# Mutating a minibinder against a DUF995 domain-containing protein

The target was a DUF995 domain-containing protein from the Rhizobium/Agrobacterium group.

Target sequence: MFKHSTFAPLIAVALFCLPAGAQAESFKSLTGQGYAVGPLAKNKAGIWGWTFMKSGTRYFCEMKVGVAYSGKEGMIGFTSSGRTISIDRGTYEANIGGPDASLPQYEDLKAGRLRASDVGSCRKQA

Starting binder: MTKIYVKRRKYGFEVRARFRDKDSGSERSIVFRFPPSYTQEQGLVVFLAFARRNGLDVTYEVVNQ

Modelled complex:
Amino acid sequence: MFKHSTFAPLIAVALFCLPAGAQAESFKSLTGQGYAVGPLAKNKAGIWGWTFMKSGTRYFCEMKVGVAYSGKEGMIGFTSSGRTISIDRGTYEANIGGPDASLPQYEDLKAGRLRASDVGSCRKQA
Amino acid sequence: MTKIYVKRRKYGFEVRARFRDKDSGSERSIVFRFPPSYTQEQGLVVFLAFARRNGLDVTYEVVNQ
């Protein structure tokens, strides 16, 4: 009977618990847990995003959107300095070969009506 | 580090770069052209938004030509 090797693998696996992963939350995880999404805002670092809140716990999720459609004919760009700028939609569409169905509407972003593709990193707030 | 080249043309300007395509591993060349009514800032915002949405490496340096 070769003893002890069987116990070592089981014990080692049990010691590798899940990471303390509150900082690693995703949009899908937070919405699946029932977090409410606030309006689009800049955080203290000037980064656009949304506060996700549940029972006093808050995450800030960064926006991962560089350009958005606005209404029927408008287009908004988000600069690295945290400004919004108007963009000529016709020229954008000429460069990419037509309308871009992947883009969100700016009105939805402002209201927190989000898709997973709109959202980047989510970090727990103090 | 991706170099993004901005070059004046007779009509407006162009923005171009080569990227590594995450799906295929191959390099892609992307060229956008903008009329004179676009500022360089508008052109870069559009170019970067497209590149990022397509999963391209966007750690970059702008080179004016």

All structures and binding outcomes here were predicted by computer, and none was measured.

## 1. Val45Ile/Ala49Val

With Val45Ile/Ala49Val, predicted binding was sharply reduced relative to the starting binder, which stayed the incumbent. Both mutations enlarged side chains on the binder's helix. Val45 had rested against target Gly77, Thr79 and Ile85, and isoleucine lost the Gly77 contact. Position 49 still met target Gly66 and Val67. Packing against glycine means approaching the backbone closely, so extra bulk at either site may have held the helix away.

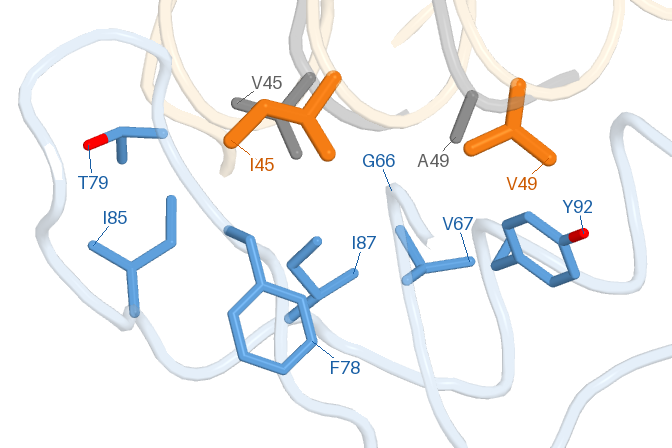
Val45Ile/Ala49Val, with old side chains in gray, new ones in orange, and target residues including Gly66, Val67, Thr79 and Ile85 in blue. The close-ups each come from a single predicted structure, whose polar contacts are dashed; a bond that most other predictions lack is treated as absent in the text.

## 2. Phe32Leu/Phe50Leu

Phe32Leu/Phe50Leu came out behind in the prediction. On the binder's third strand, Phe32 had touched Asn95 and Ile96 of a target helix, whereas leucine reached only Asn95. Leu50, on the binder's helix, kept target Ile96 and added Tyr92. Neither that nor new contacts from binder Glu41 and Gln42 made up the difference. The shorter reach at 32 is a plausible cause, though it was not tested alone.

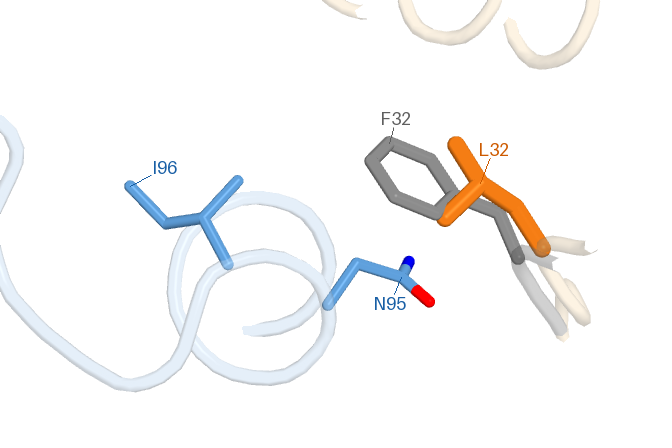
Phe32Leu beside target Asn95 and Ile96.

## 3. Phe32His/Ala49Gln

The prediction put Phe32His/Ala49Gln far behind the incumbent. His32 kept target Asn95 but lost Ile96. Gln49 hydrogen-bonded to the backbone of target Gly66 and Val67, where alanine had simply packed, and reached Leu103. Meanwhile, binder Arg33 lost its backbone hydrogen bond to target Asn95, and binder Phe50 came off Ile96. The new polar contacts apparently could not offset a looser fit against the target helix.

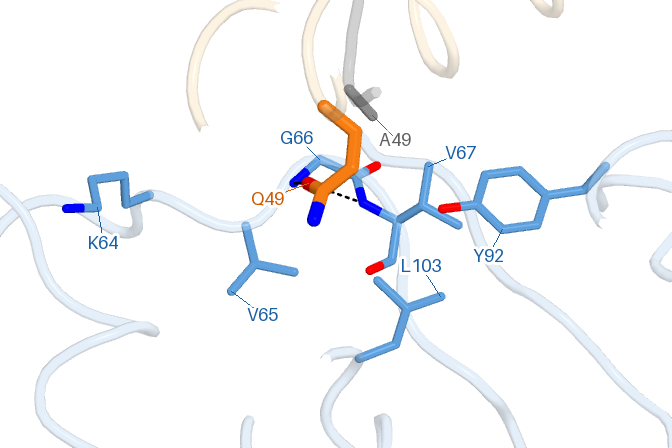
Ala49Gln among target residues including Gly66, Val67 and Leu103.

## 4. Glu41Ser/Arg53Gly

Glu41Ser/Arg53Gly greatly reduced predicted binding. The original residues formed salt bridges at opposite ends of the binder's helix. Glu41 paired with target Arg83 and lay against Thr79, while Arg53 paired with target Asp100, hydrogen-bonded to Ser102 and touched Leu103. The mutant docked differently, with no stable contact from Ser41 and with Gly53 only grazing target Asp88. This suggests that the charge pairs helped position the helix, although glycine may also have destabilized it.

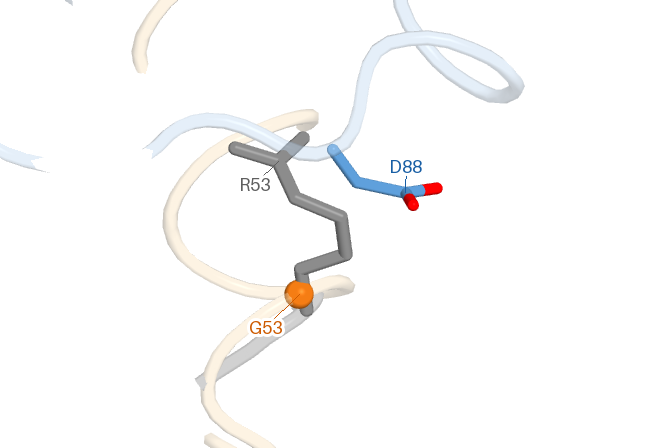
Arg53Gly near target Asp88, with the old binder superimposed on the new pose.

## 5. Val45Ala/Val46Ile

Predicted binding fell steeply for Val45Ala/Val46Ile. In the incumbent, Val45 covered target Gly77, Thr79 and Ile85, and Val46 leaned on target Ile87 and Tyr92. The mutant could not be placed reliably, so there were no new contacts to interpret. Alanine may have underfilled the first site, or isoleucine crowded the second.

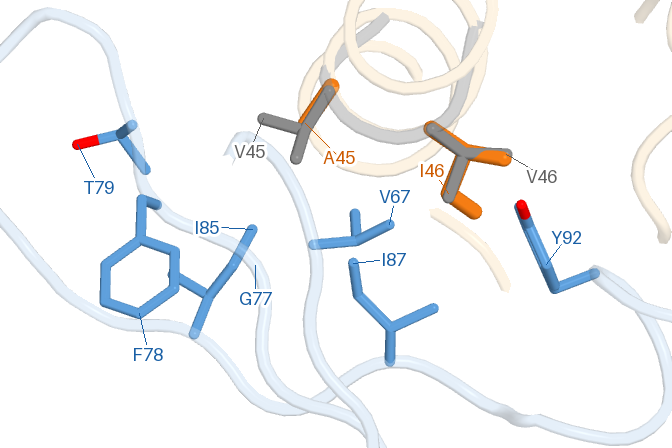
Val45Ala/Val46Ile overlaid on the earlier pose, with target Gly77, Thr79, Ile85, Ile87 and Tyr92.

## 6. Glu41Gln/Ala49Phe

Glu41Gln/Ala49Phe finished far behind in the prediction, with no trustworthy docked arrangement. Glutamine has roughly the shape of glutamate but lacks the charge that paired with target Arg83. Phenylalanine put a large ring where a methyl group had met target Gly66 and Val67. Either change could have disrupted the interface.

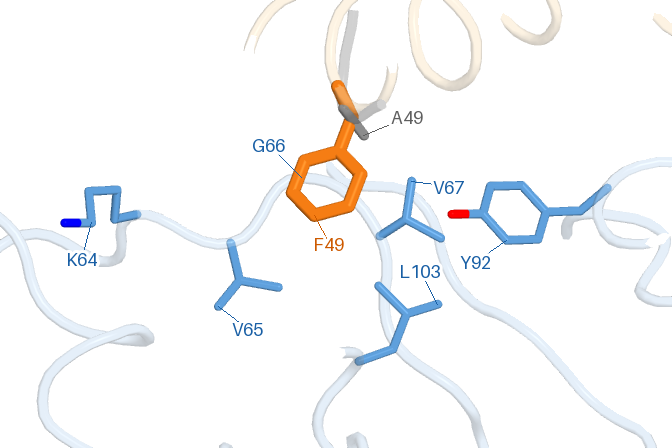
Ala49Phe with target Gly66, Val67, Tyr92 and Leu103.

## 7. Phe32Met/Glu41Leu

For Phe32Met/Glu41Leu, predicted binding was strongly reduced. Like leucine and histidine before it, Met32 held target Asn95 and let go of Ile96. Leu41 still touched target Thr79 but could not form the salt bridge to Arg83, and binder Arg53 lost its hydrogen bond to target Ser102. Hydrophobic character alone seemed a poor substitute for the original shape and charge.

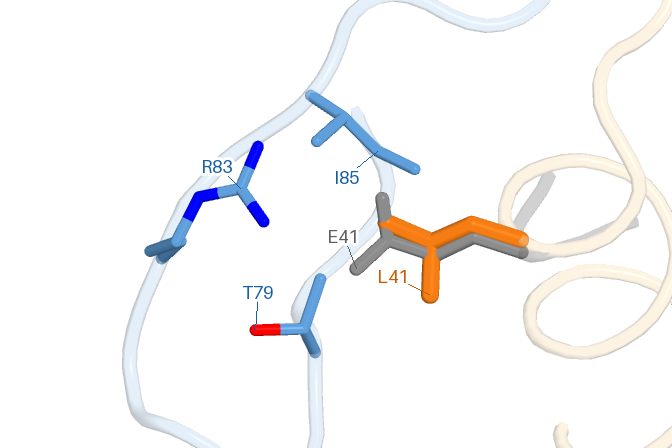
Glu41Leu next to target Thr79, Arg83 and Ile85.

## 8. Gly12Glu/Val46Ala

Gly12Glu/Val46Ala came out ahead in the prediction and became the incumbent, so both mutations were carried forward. Position 12, in a binder loop, made no lasting target contact before or after. Ala46 kept target Tyr92 and gave up Ile87. Binder Tyr38 also left Ile87, while binder Phe32 gained contact with Tyr92.

A smaller residue at 46 may have let the target helix settle against Phe32, which would fit the poor result of the design containing Val46Ile. An indirect contribution from Glu12 cannot be excluded.

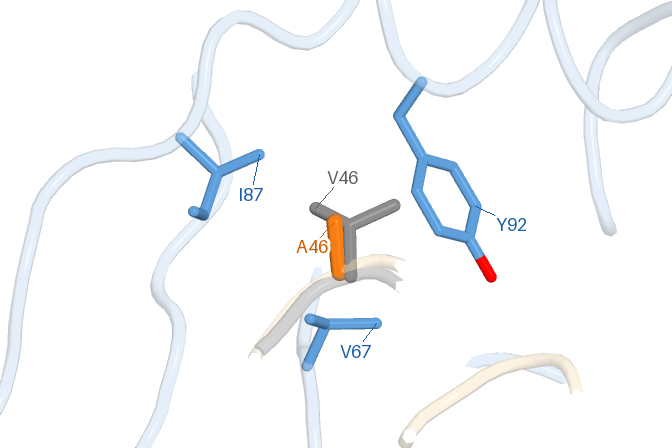
Val46Ala with target Val67, Ile87 and Tyr92.

## 9. Glu41Arg/Ala46Lys

Against the new incumbent, Glu41Arg/Ala46Lys showed a large drop in predicted binding. No convincing complex emerged. In the earlier arrangement, Arg41 would have faced target Arg83, replacing attraction with repulsion. Lys46 would have brought a long, charged chain into the spot where alanine met target Tyr92.

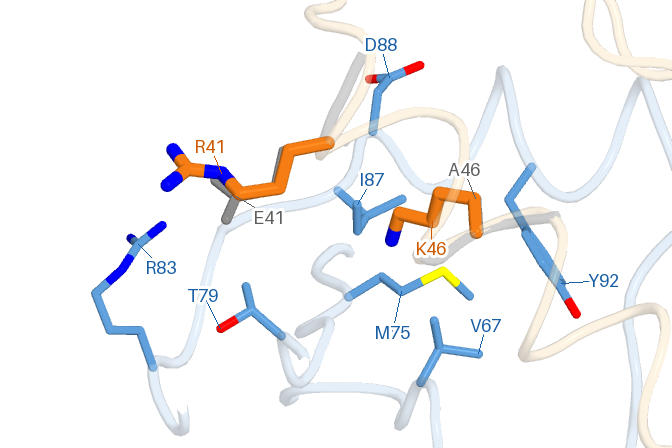
Glu41Arg/Ala46Lys placed on the earlier pose, with target Thr79, Arg83, Ile87 and Tyr92.

## 10. Glu27Leu/Phe50His

Predicted binding improved with Glu27Leu/Phe50His, and both mutations joined the incumbent. Position 27, on the binder's third strand, had no persistent target contact in either form, and His50 lay against target Ile96 as phenylalanine had. The contacts therefore do not explain the gain. Leucine might have suited the strand better, or a smaller, more polar ring might have suited position 50.

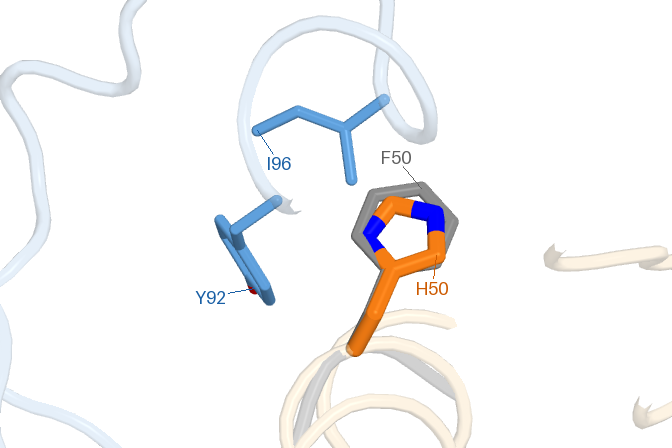
Phe50His beside target Tyr92 and Ile96.

## 11. Val31Leu/Tyr60His

Val31Leu/Tyr60His left predicted binding essentially unchanged and was not adopted. Binder strand residue 31 only brushed target Asn95, whether valine or leucine, and binder loop residue 60 had no regular partner on the target. A neutral result was consistent with such peripheral positions.

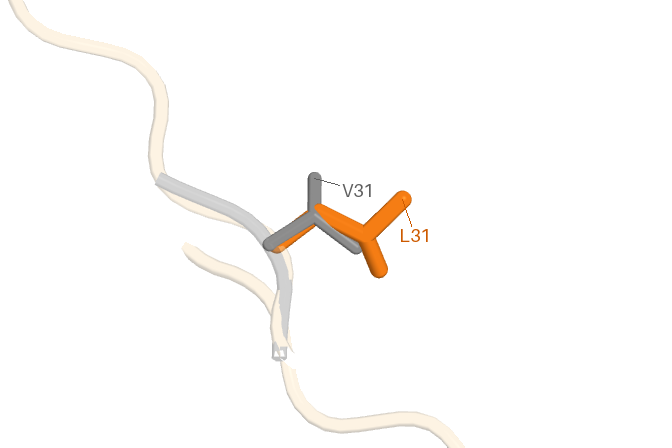
Val31Leu, with no target residue near enough to be drawn.

## 12. Phe34Gln/Tyr38Met

Phe34Gln/Tyr38Met came out about level in the prediction, and the incumbent stayed. Gln34, on the binder's third strand, preserved the contact with target Thr91. In the following loop, Met38 also kept Thr91 but lost tyrosine's packing and backbone hydrogen bond with target Asp88. Binder Glu41, Val45 and His50 picked up target Ile85, Ile87 and Tyr92, respectively, which may have compensated. Neither aromatic ring appeared essential in this combination.

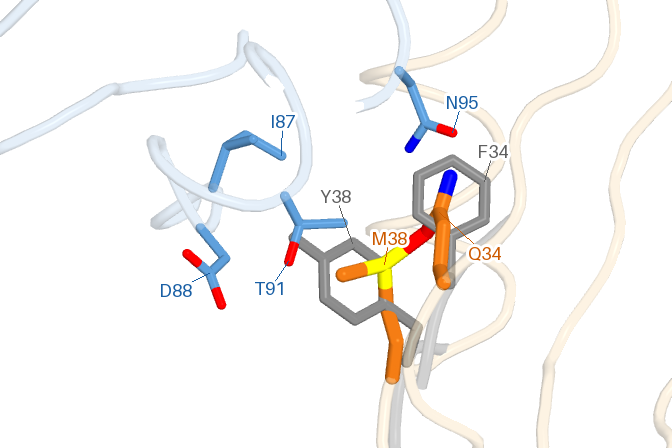
Phe34Gln/Tyr38Met with target Ile87, Asp88, Thr91 and Asn95.

## 13. Gln42Phe/Ala49Asn

Gln42Phe/Ala49Asn trailed the incumbent by a wide margin in the prediction. On the binder's helix, Gln42 had touched target Ile85 and hydrogen-bonded to the backbone of Ser86. Phenylalanine's side chain could not make that bond and lay against target Ile87 and Asp88 instead.

Asn49 stayed on target Gly66 and Val67, adding hydrogen bonds to their backbone and to Tyr92. As with Gln49, extra hydrogen bonds did not ensure a better design, perhaps because burying an amide in a tight space cost more than the bonds returned.

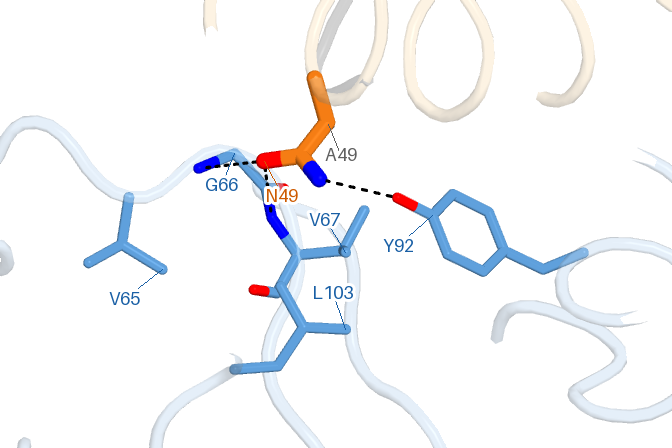
Ala49Asn among target Gly66, Val67, Tyr92 and Leu103.

## 14. Tyr38Lys/Arg53Ser

Tyr38Lys/Arg53Ser cut predicted binding severely. Lys38 formed a salt bridge with target Asp88 but gave up the hydrogen bond to its backbone and the contact with Thr91. Ser53 hydrogen-bonded to the backbone of target Gly66 and Val67, abandoning arginine's contacts with Asp100, Ser102 and Leu103. Since position 38 had tolerated methionine, the loss of Arg53 is the likelier cause, though lysine may have carried its own penalty.

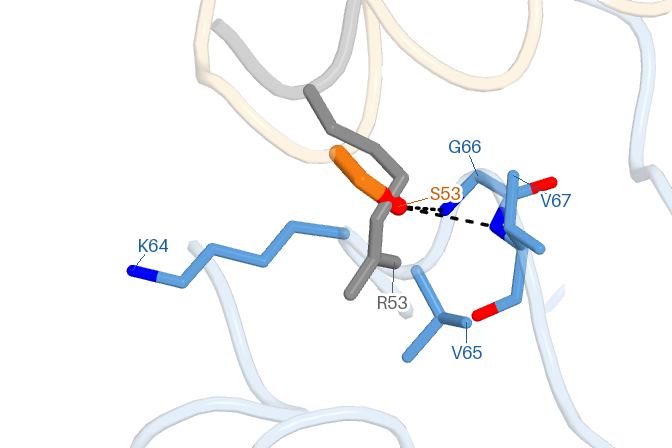
Arg53Ser near target Lys64, Val65, Gly66 and Val67, with the old binder superimposed on the new pose.

## 15. Glu41Tyr/Ala46Trp

The design with Glu41Tyr/Ala46Trp fell far behind in the prediction and yielded no dependable binding geometry. Tyrosine removed the negative charge opposite target Arg83. Tryptophan was probably too large for the space alanine had occupied beside target Tyr92.

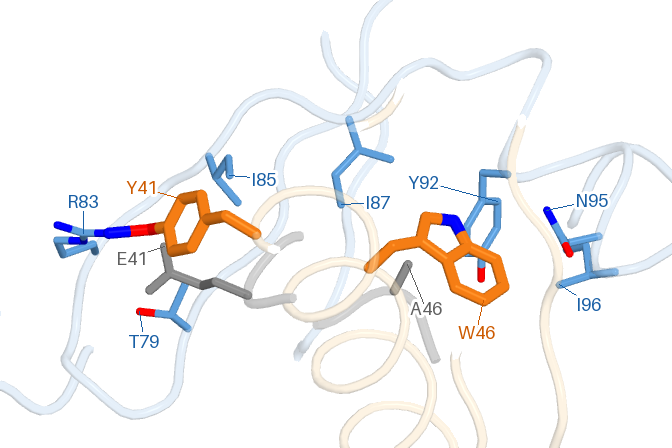
Glu41Tyr/Ala46Trp with target residues including Thr79, Arg83, Ile87 and Tyr92.

## 16. Val31Tyr/Glu41Lys

Predicted binding was much reduced by Val31Tyr/Glu41Lys, and the binder's placement was again uncertain. Val31 had only skimmed target Asn95, whereas Glu41 had engaged target Thr79 and Arg83. Charge reversal next to Arg83 is the simplest explanation, although an effect of the bulky Tyr31 was not ruled out.

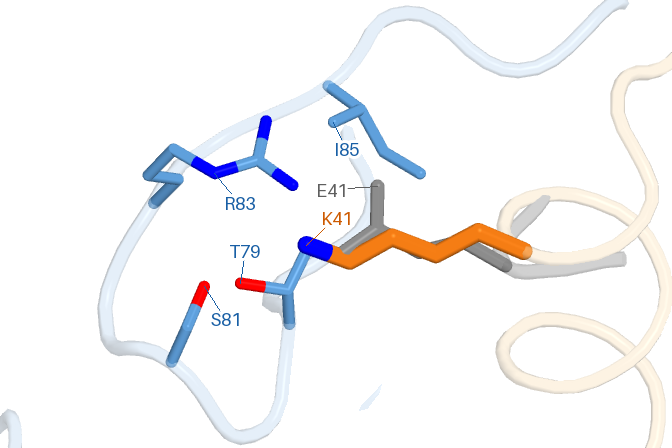
Glu41Lys overlaid on the earlier pose, with target Thr79, Ser81, Arg83 and Ile85.

## The final binder and what the target wants

Design 10 was the best overall, carrying Gly12Glu/Glu27Leu/Val46Ala/Phe50His. It came out ahead of the starting binder in the prediction, with a confidently modelled interface.

Final binder: MTKIYVKRRKYEFEVRARFRDKDSGSLRSIVFRFPPSYTQEQGLVAFLAHARRNGLDVTYEVVNQ

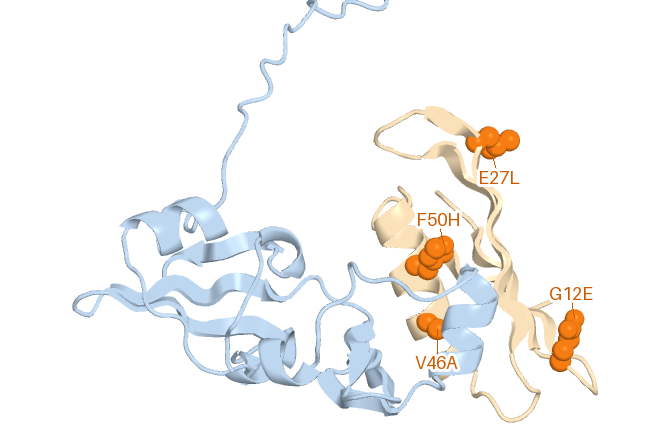
The whole final complex, with the target in pale blue, the binder in pale orange and side chains that differ from the start as orange spheres.

The predictions favored a binder helix with a charged anchor at each end: Glu41 for target Arg83, and Arg53 for target Asp100 and Ser102. Between them, they favored compact nonpolar side chains, with Val45 on the target's strand surface around Gly77, Thr79 and Ile85, Ala46 against Tyr92, and Ala49 against Gly66 and Val67. Binder Gln42 supplied a hydrogen bond to the target's Ser86 backbone.

Along the target helix, the preferred arrangement had binder Phe32 spanning Tyr92, Asn95 and Ile96, binder Arg33 making a backbone hydrogen bond to Asn95, and binder His50 resting on Ile96. Binder positions 31, 34, 38 and 60 tolerated some variation.

The predictions disfavored designs that removed either anchor, reversed the charge at 41, replaced Phe32 or Gln42, resized Val45, or added bulk at 46 or 49, even when new hydrogen bonds formed. Because mutations always came in pairs, these preferences are inferences, best supported at binder positions 41 and 49, where chemically varied replacements all accompanied large losses in predicted binding.